# Tuning a minibinder against an NADH:ubiquinone oxidoreductase subunit

The starting design is a 66-residue minibinder that rests mainly its third strand and second helix against the target, the NADH:ubiquinone oxidoreductase 27 kD subunit from Anaerolineaceae.

Target sequence: MVNDYKTLIESLPGATSLAQRRDGWWMTAPDLDVLEMARKMKEWKARFSTMTGAMISENETAVIYHFCLDCQAYNLKVYTKGNSLPSISNILPAADWIEREIQDLYRVQFKDHPHPERLIRSLQTEPGLFREPGGAAGKSRR

Starting binder: MSESMKRVKKRLIELAGAEVVIRKASEDSYNLNIEQNGKPILMHVYEKESDDAIVNRVLSTFEVLQ

This is the structural model for those sequences.
Amino acid sequence: MVNDYKTLIESLPGATSLAQRRDGWWMTAPDLDVLEMARKMKEWKARFSTMTGAMISENETAVIYHFCLDCQAYNLKVYTKGNSLPSISNILPAADWIEREIQDLYRVQFKDHPHPERLIRSLQTEPGLFREPGGAAGKSRR
Amino acid sequence: MSESMKRVKKRLIELAGAEVVIRKASEDSYNLNIEQNGKPILMHVYEKESDDAIVNRVLSTFEVLQ
Repeated sequence: MVNDYKTLIESLPGATSLAQRRDGWWMTAPDLDVLEMARKMKEWKARFSTMTGAMISENETAVIYHFCLDCQAYNLKVYTKGNSLPSISNILPAADWIEREIQDLYRVQFKDHPHPERLIRSLQTEPGLFREPGGAAGKSRR
Repeated sequence: MSESMKRVKKRLIELAGAEVVIRKASEDSYNLNIEQNGKPILMHVYEKESDDAIVNRVLSTFEVLQ
């Protein structure tokens, strides 16, 4: 029954229950096996939408994997262990660029990344190193 | 930056008080660097996604990070 992806995702090693939000399904699973998750998403022909990174503490970053299956969003949150996670880029090449970006901004090491170059490491860079906010200028309502 | 990305940026600033920087990533996609209450997120989005889909995903992301 390949169309019951909620149940299949909840059966992944280390998975927890999915909770429905307005935009799709959400899971917080600190011990999710991200490599097996990525292999199954590839097998199911999921669309890899993106990843989100967020610093929790000096030694812990939340990483959210966003997928689409059968027009439903599945958002799977994990946490780094020892500031690292296995890279899923060898399984899902579409993750390559975003994993490198998260590594640069959040000091997450993606183990066995196919392109493991660190472009920038910045211990002096504050979380939230962004360009200026776009909200300073008034804009038309169009 | 496309009209849809301008609308998304405006809505995120208004609804969440967020600081938003948008960079083009490919012909049909963008990277959103969004910060709320000192918590930055990086999210890749496609131009074909609806404004509501992007905004709701960002808002839900901040919600689950609290």

On that strand, binder Ile41 lies against target Thr52, and binder Leu42 meets a target helix at Ile98, Glu101 and Leu105. The binder's second helix covers a patch that includes target Arg21, Asp23, Trp26 and His66.

All structures and outcomes here are computed predictions, unconfirmed by experiment. Each candidate is compared with the working design, the best so far, and its swaps carry forward only if it improves on that design.

## 1. Position 7

Q: Binder Arg7, in the first helix, has no lasting contact with the target. Does glutamate in its place damage the interface?

A: No, binding is predicted to hold. Glutamate makes no stable contact either, which may be why reversing the charge matters so little.

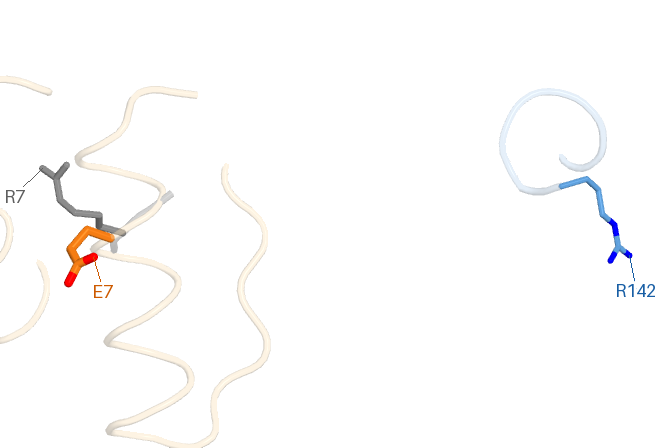
Glutamate (orange) in place of binder Arg7 (gray), with target Arg142 (blue). Only one of the repeated predictions is pictured each time, with dashes for its possible hydrogen bonds; some don't hold up in repeat predictions, and the text doesn't count them.

## 2. Positions 13 and 46

Q: Binder Ile13, in the first helix, lies off the interface, while third-strand Tyr46 grazes target Phe48 and Ser49. Do serine in place of Ile13 and methionine in place of Tyr46 leave binding intact?

A: Yes, predicted binding is essentially untouched. Neither new residue engages the target, suggesting that the tyrosine contributes little.

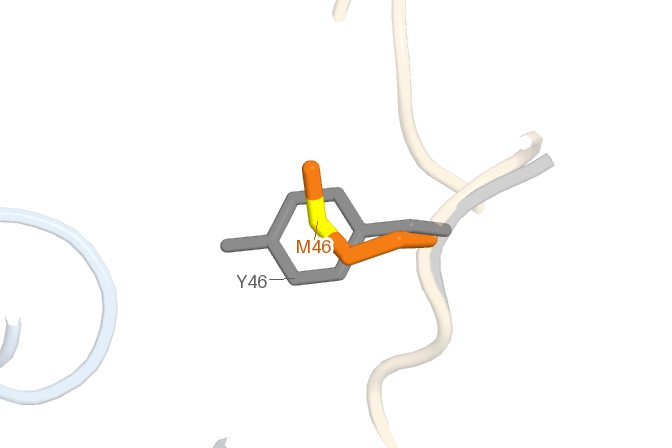
Methionine in place of binder Tyr46, with the old binder overlaid on the new pose and no target residue near enough to draw.

## 3. Position 56

Q: Binder Asn56, in the second helix, brushes target Arg22 and Asp23. Does threonine in its place favour binding or disfavour it?

A: Neither, the prediction suggests. The pose shifts, with threonine against target Asp23 and binder Glu63 against target Arg21, but the added packing brings no clear benefit.

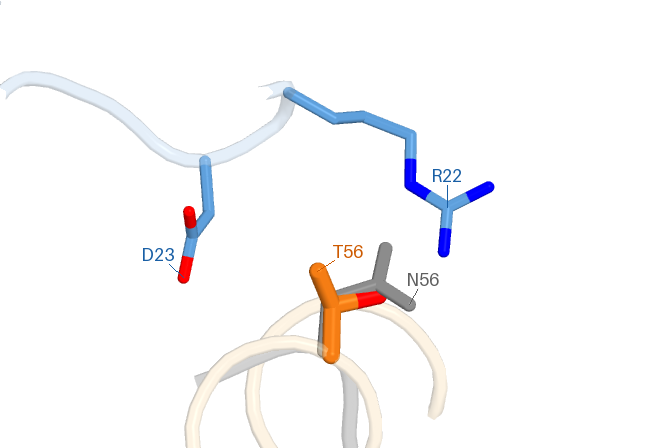
Threonine in place of binder Asn56, with target Arg22 and Asp23.

## 4. Position 13

Q: Binder Ile13 has no regular partner on the target. Does valine in its place harm the interface?

A: No, binding is expected to hold. The smaller hydrophobic side chain also stays out of the interface.

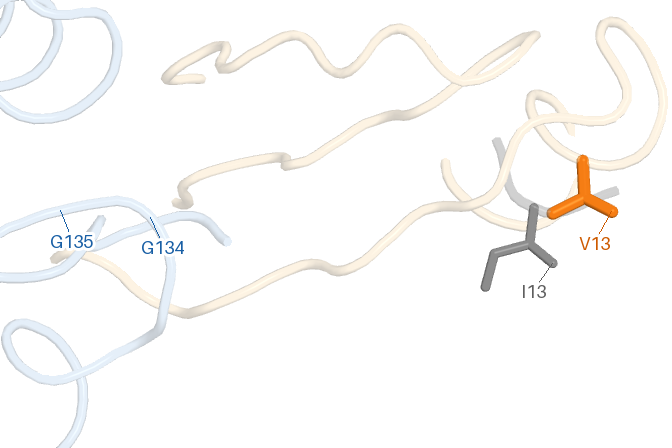
Valine in place of binder Ile13, with target Gly134 and Gly135.

## 5. Positions 25 and 43

Q: Binder Ala25, on the first strand, makes no stable contact, and third-strand Met43 skims target Thr50, Met51, Thr52 and His66. Does serine in place of each leave binding intact?

A: Yes, and predicted binding improves, so both swaps join the working design. Binder Ser25 hydrogen-bonds to target Glu101, while Ser43 only grazes target Met51 and Thr52. The new bond is a plausible cause, though neither swap is tested alone.

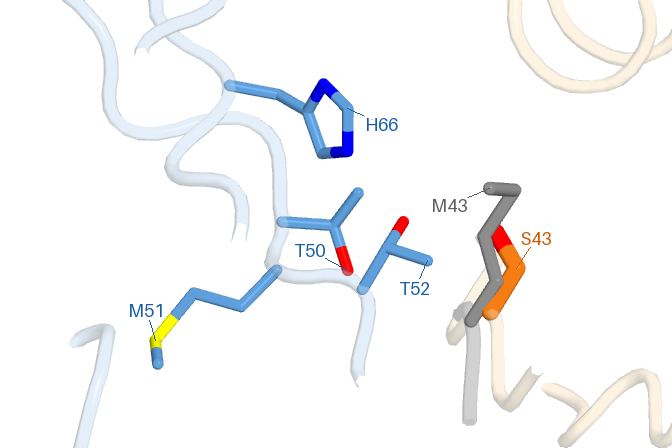
Serine in place of binder Met43, with target Thr50, Met51, Thr52 and His66.

## 6. Position 41

Q: Binder Ile41, on the third strand, rests on target Thr52 and Ala54. Does lysine in its place favour binding or disfavour it?

A: It disfavours predicted binding, and the binder can no longer be placed reliably. These small, uncharged neighbours probably suit a branched hydrocarbon better than a charge that needs water around it.

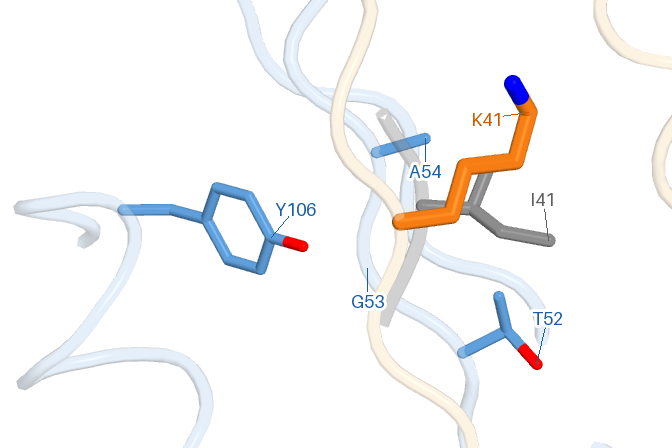
Lysine in place of binder Ile41, with target Thr52, Gly53, Ala54 and Tyr106.

## 7. Position 57

Q: Binder Arg57, in the second helix, leans on target His66. Does asparagine in its place damage the interface?

A: Yes, binding is predicted to suffer. The pose is too uncertain to read contacts from, but asparagine may lack the reach or charge that arginine supplies.

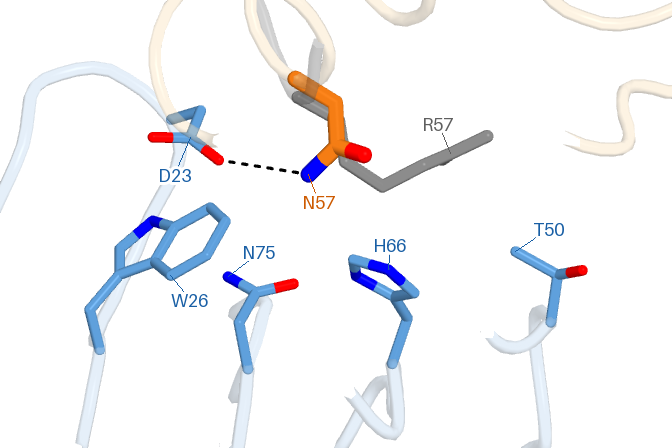
Asparagine in place of binder Arg57, with target Asp23, Trp26 and His66.

## 8. Positions 63 and 64

Q: In the second helix, binder Glu63 forms salt bridges with target Arg21 and Arg22. Binder Val64 touches target Arg21, Trp26 and Lys77, and its backbone hydrogen-bonds to that lysine. Do aspartate in place of Glu63 and glutamine in place of Val64 preserve binding?

A: No, they impair modelled binding, and no dependable pose emerges. The shorter acid may struggle to reach the arginines, or polar glutamine may fit valine's niche poorly.

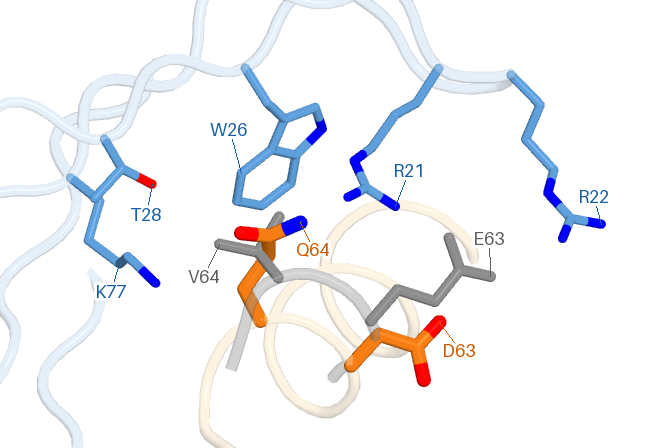
Aspartate and glutamine in place of binder Glu63 and Val64, with target Arg21, Arg22, Trp26 and Lys77.

## 9. Position 19

Q: Binder Glu19 sits in a loop with no firm hold on the target. Does glutamine in its place help binding or hinder it?

A: Neither, by this prediction. Glutamine finds no partner either, so the charge seems dispensable.

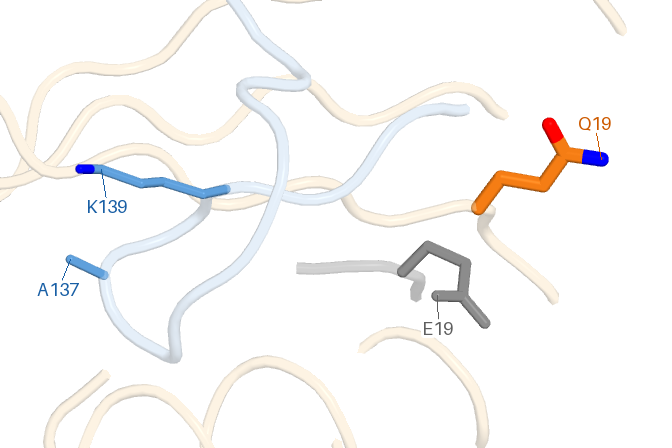
Glutamine in place of binder Glu19, with target Ala137 and Lys139.

## 10. Position 35

Q: Binder Glu35, on the second strand, makes no consistent target contact. Does serine in its place hurt the interface?

A: No, computed binding holds. Serine is equally uninvolved, so there is probably little to lose.

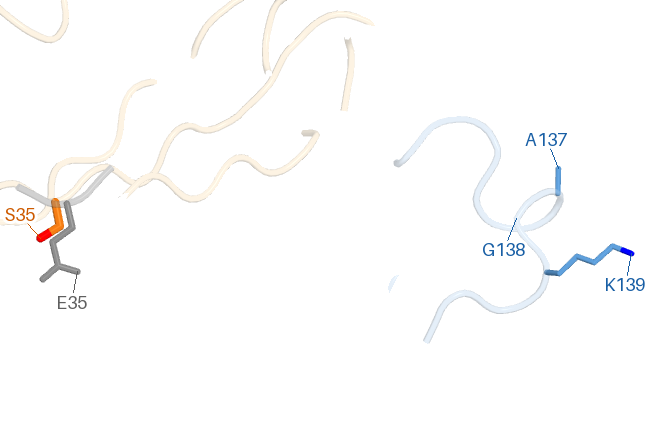
Serine in place of binder Glu35, with target Ala137, Gly138 and Lys139.

## 11. Positions 43 and 44

Q: Binder Ser43 brushes target Met51 and Thr52. Its neighbour His44 touches target Ile98 and hydrogen-bonds to target Glu101 and, through its backbone, Thr50. Do leucine in place of Ser43 and threonine in place of His44 leave binding intact?

A: No, predicted binding weakens and the pose becomes uncertain. Position 43 has already accommodated bulky methionine, so losing histidine is the likelier cause, though the pair cannot settle this.

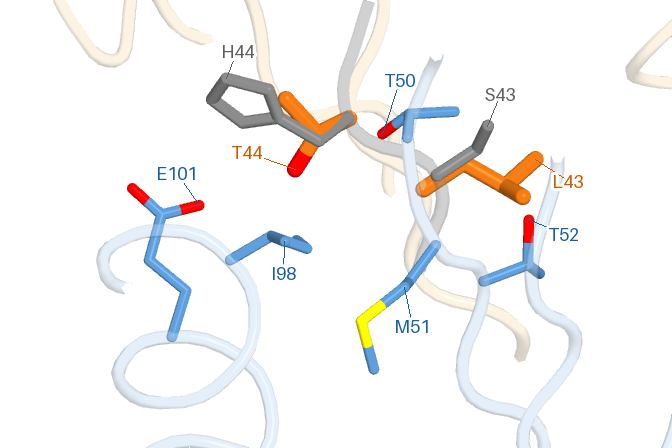
Leucine and threonine in place of binder Ser43 and His44, overlaid on the earlier pose, with target Thr50, Met51, Thr52, Ile98 and Glu101.

## 12. Positions 42 and 60

Q: Binder Leu42 pairs backbones with target Gly53 and nestles among target Glu101, Ile102, Leu105 and Tyr106. Binder Ser60, in the second helix, touches target Arg21 and Trp26 and hydrogen-bonds to Asp23. Do methionine in place of Leu42 and aspartate in place of Ser60 favour binding or disfavour it?

A: They strongly favour predicted binding, and both enter the working design. Methionine keeps leucine's contacts. Aspartate forms a salt bridge with target Arg22 and hydrogen-bonds to target Trp26 and the backbone of Arg22 and Asp23. Binder Arg57 gains packing against target Asp23 and Trp26, while binder Val64 loses its packing against target Lys77.

An acid suits this arginine-bearing loop and probably explains much of the gain, but methionine's share is unknown.

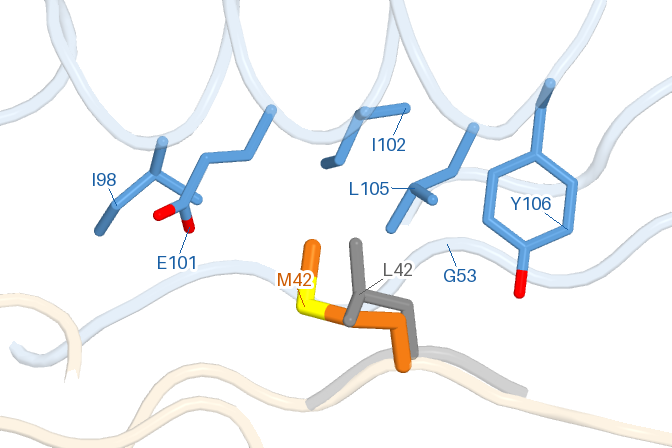
Methionine in place of binder Leu42, with target Gly53, Glu101, Ile102, Leu105 and Tyr106.

## 13. Positions 44 and 45

Q: Binder His44 hydrogen-bonds with target Thr50, Met51 and Glu101 and touches Ile98, while binder Val45 grazes target Thr50. Do asparagine in place of His44 and glutamine in place of Val45 damage the interface?

A: Yes, predicted binding suffers badly. Asparagine merely rests on target Thr50, and glutamine finds no partner. The pose shifts, parting binder Ser25 from target Trp97 and binder Ile41 from target Ala54, and breaking the backbone bond between binder Met42 and target Gly53. Together, the swaps seem to loosen the strand pairing.

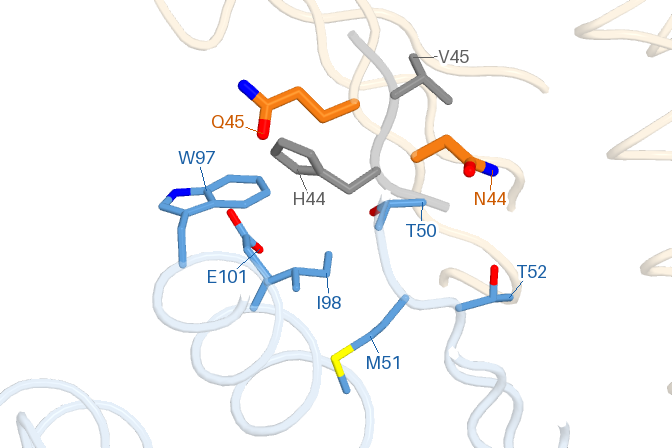
Asparagine and glutamine in place of binder His44 and Val45, with target Thr50, Met51, Ile98 and Glu101.

## 14. Position 33

Q: Binder Asn33, on the second strand, only just reaches target Leu105. Does leucine in its place leave binding intact?

A: Yes, and predicted binding improves greatly, so the working design takes the swap. Leucine settles against target Phe130, whose ring probably prefers a hydrocarbon to an amide. Binder Pro40 gains packing and a backbone bond with target Met55, and binder His44 adds a hydrogen bond to target Thr50, although binder Ile41 leaves target Ala54.

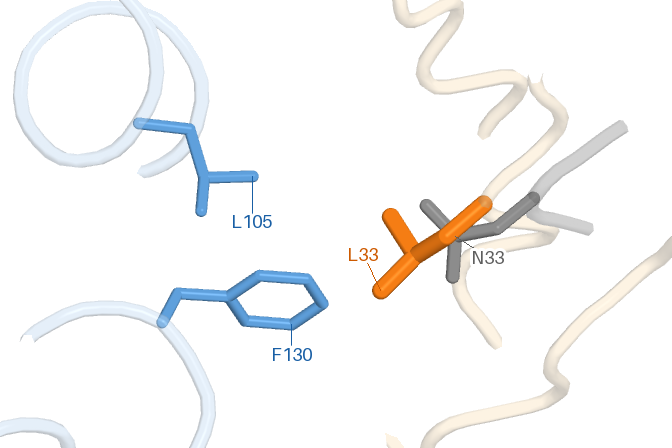
Leucine in place of binder Asn33, with target Leu105 and Phe130.

## 15. Positions 26 and 57

Q: Binder Ser26, on the first strand, skims target Trp97, and binder Arg57 lies against target Asp23, Trp26 and His66. Do asparagine in place of Ser26 and leucine in place of Arg57 favour binding or disfavour it?

A: They sharply disfavour modelled binding. Asparagine packs against target Trp97, leucine keeps target Trp26 and His66 but misses Asp23, and hydrogen bonds along the binder's third strand rearrange. Alongside candidate 7, this suggests that arginine's length and charge matter, though the other swap may contribute.

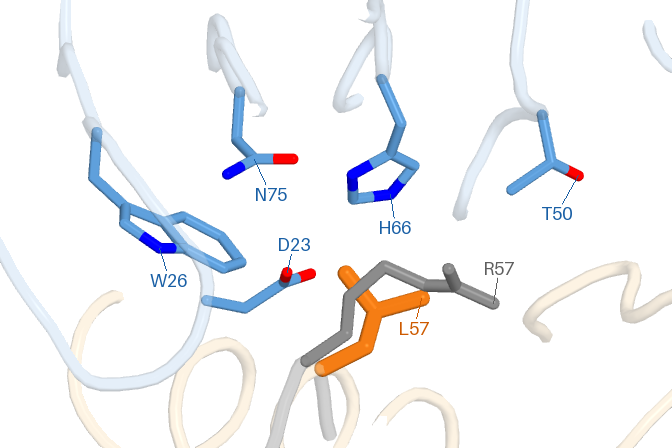
Leucine in place of binder Arg57, with target Asp23, Trp26 and His66.

## 16. Position 39

Q: Binder Lys39, on the third strand, touches target Ile56 and hydrogen-bonds to its backbone. Does isoleucine in place of Lys39 harm the interface?

A: No, it is predicted to benefit binding and joins the working design. Isoleucine covers target Ala54 and Ile56. Binder Met42 picks up packing against target Glu101, while binder Pro40 loses a hydrogen bond to target Tyr106. A hydrophobic, strand-favouring residue plausibly suits this nonpolar spot better.

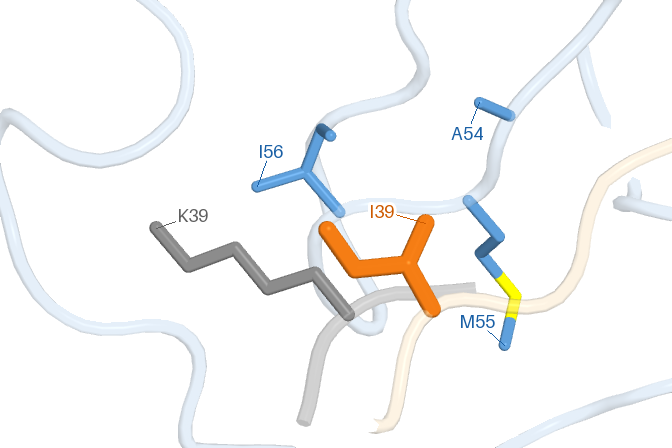
Isoleucine in place of binder Lys39, with target Ala54, Met55 and Ile56.

## 17. Position 35

Q: Binder Glu35 still lacks a stable target partner. Does aspartate in its place preserve binding?

A: Yes, expected binding is essentially unchanged. The shorter acid stays unengaged, just as serine does.

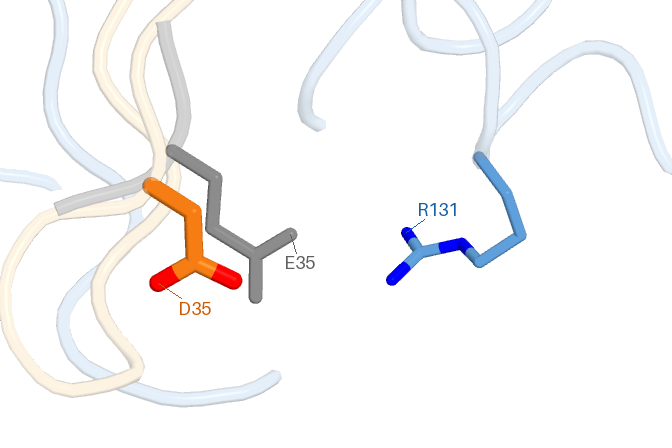
Aspartate in place of binder Glu35, with target Arg131.

## 18. Positions 59 and 64

Q: In the second helix, binder Leu59 rests on target Arg22, and binder Val64 on target Arg21 and Trp26. Do lysine in place of Leu59 and serine in place of Val64 help binding or hinder it?

A: They hinder predicted binding. Lysine puts a positive charge beside target Arg22. Serine keeps target Trp26 and the backbone bond to target Lys77 but loses Arg21. Repulsion, reduced packing or both could be responsible.

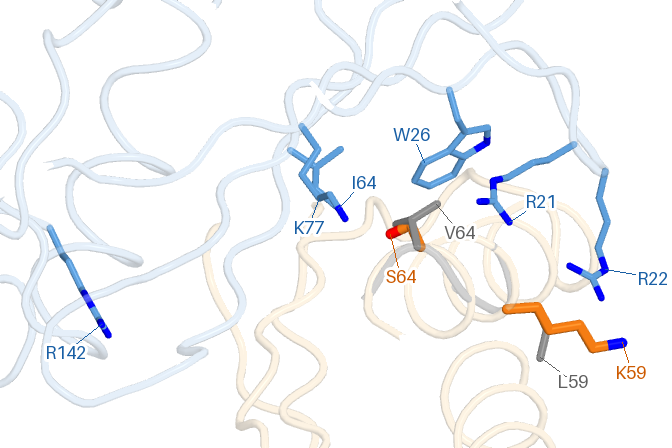
Lysine and serine in place of binder Leu59 and Val64, with target Arg21, Arg22, Trp26 and Lys77.

## 19. Positions 35 and 60

Q: Binder Glu35 remains unengaged, while binder Asp60 bonds with target Arg22, Asp23 and Trp26. Do glutamine in place of Glu35 and tyrosine in place of Asp60 damage the interface?

A: Yes, computed binding suffers severely. Tyrosine lies on the same patch without the salt bridge or hydrogen bonds. Despite some new packing elsewhere, binder Ile39 loses target Ala54 and Ile56, and binder Pro40 loses target Tyr106. Since position 35 tolerates other swaps, replacing Asp60 is the likelier cause.

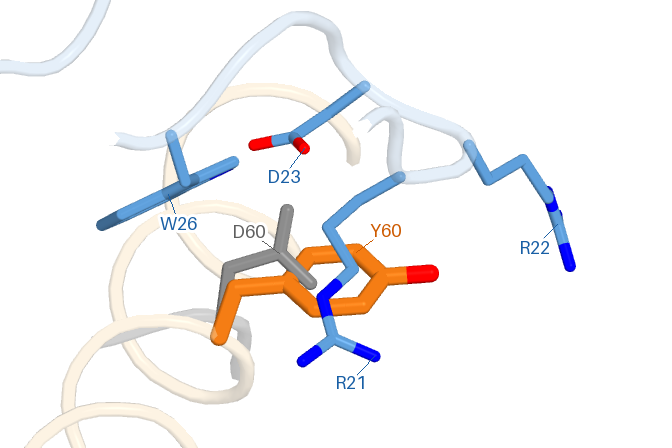
Tyrosine in place of binder Asp60, with target Arg21, Arg22, Asp23 and Trp26.

## What this target wants

The best design overall is candidate 16, which is predicted to bind far better than the start. It carries Ser25, Leu33, Ile39, Met42, Ser43 and Asp60.

Final binder: MSESMKRVKKRLIELAGAEVVIRKSSEDSYNLLIEQNGIPIMSHVYEKESDDAIVNRVLDTFEVLQ

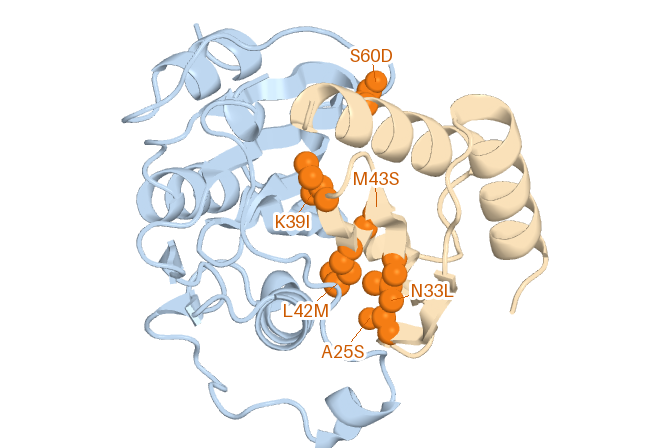
The final complex, with the target pale blue, the binder pale orange and side chains that differ from the start as orange spheres.

The predictions favour a binder strand that pairs its backbone with target Met51, Gly53 and Met55, through binder His44, Met42 and Pro40. They favour hydrophobic side chains along and beside it: at binder position 39 for target Ala54 and Ile56, at 42 for target Ile102, Leu105 and Tyr106, and at 33. Leucine there brings a large predicted gain, although its contact with target Phe130 is not among the final design's steady ones. A small hydrogen-bonding residue at binder position 25 appears to suit target Trp97 and Glu101.

On the binder's second helix, the predictions favour acids at 60 and 63 facing target Arg21 and Arg22, arginine at 57 spanning target Asp23, Trp26 and His66, and probably a compact hydrophobic residue at 64.

They disfavour lysine at binder position 41 and asparagine at 57. On the less certain evidence of paired swaps, they also argue against replacing binder His44 or Asp60, making position 64 polar, or setting a positive charge beside target Arg22.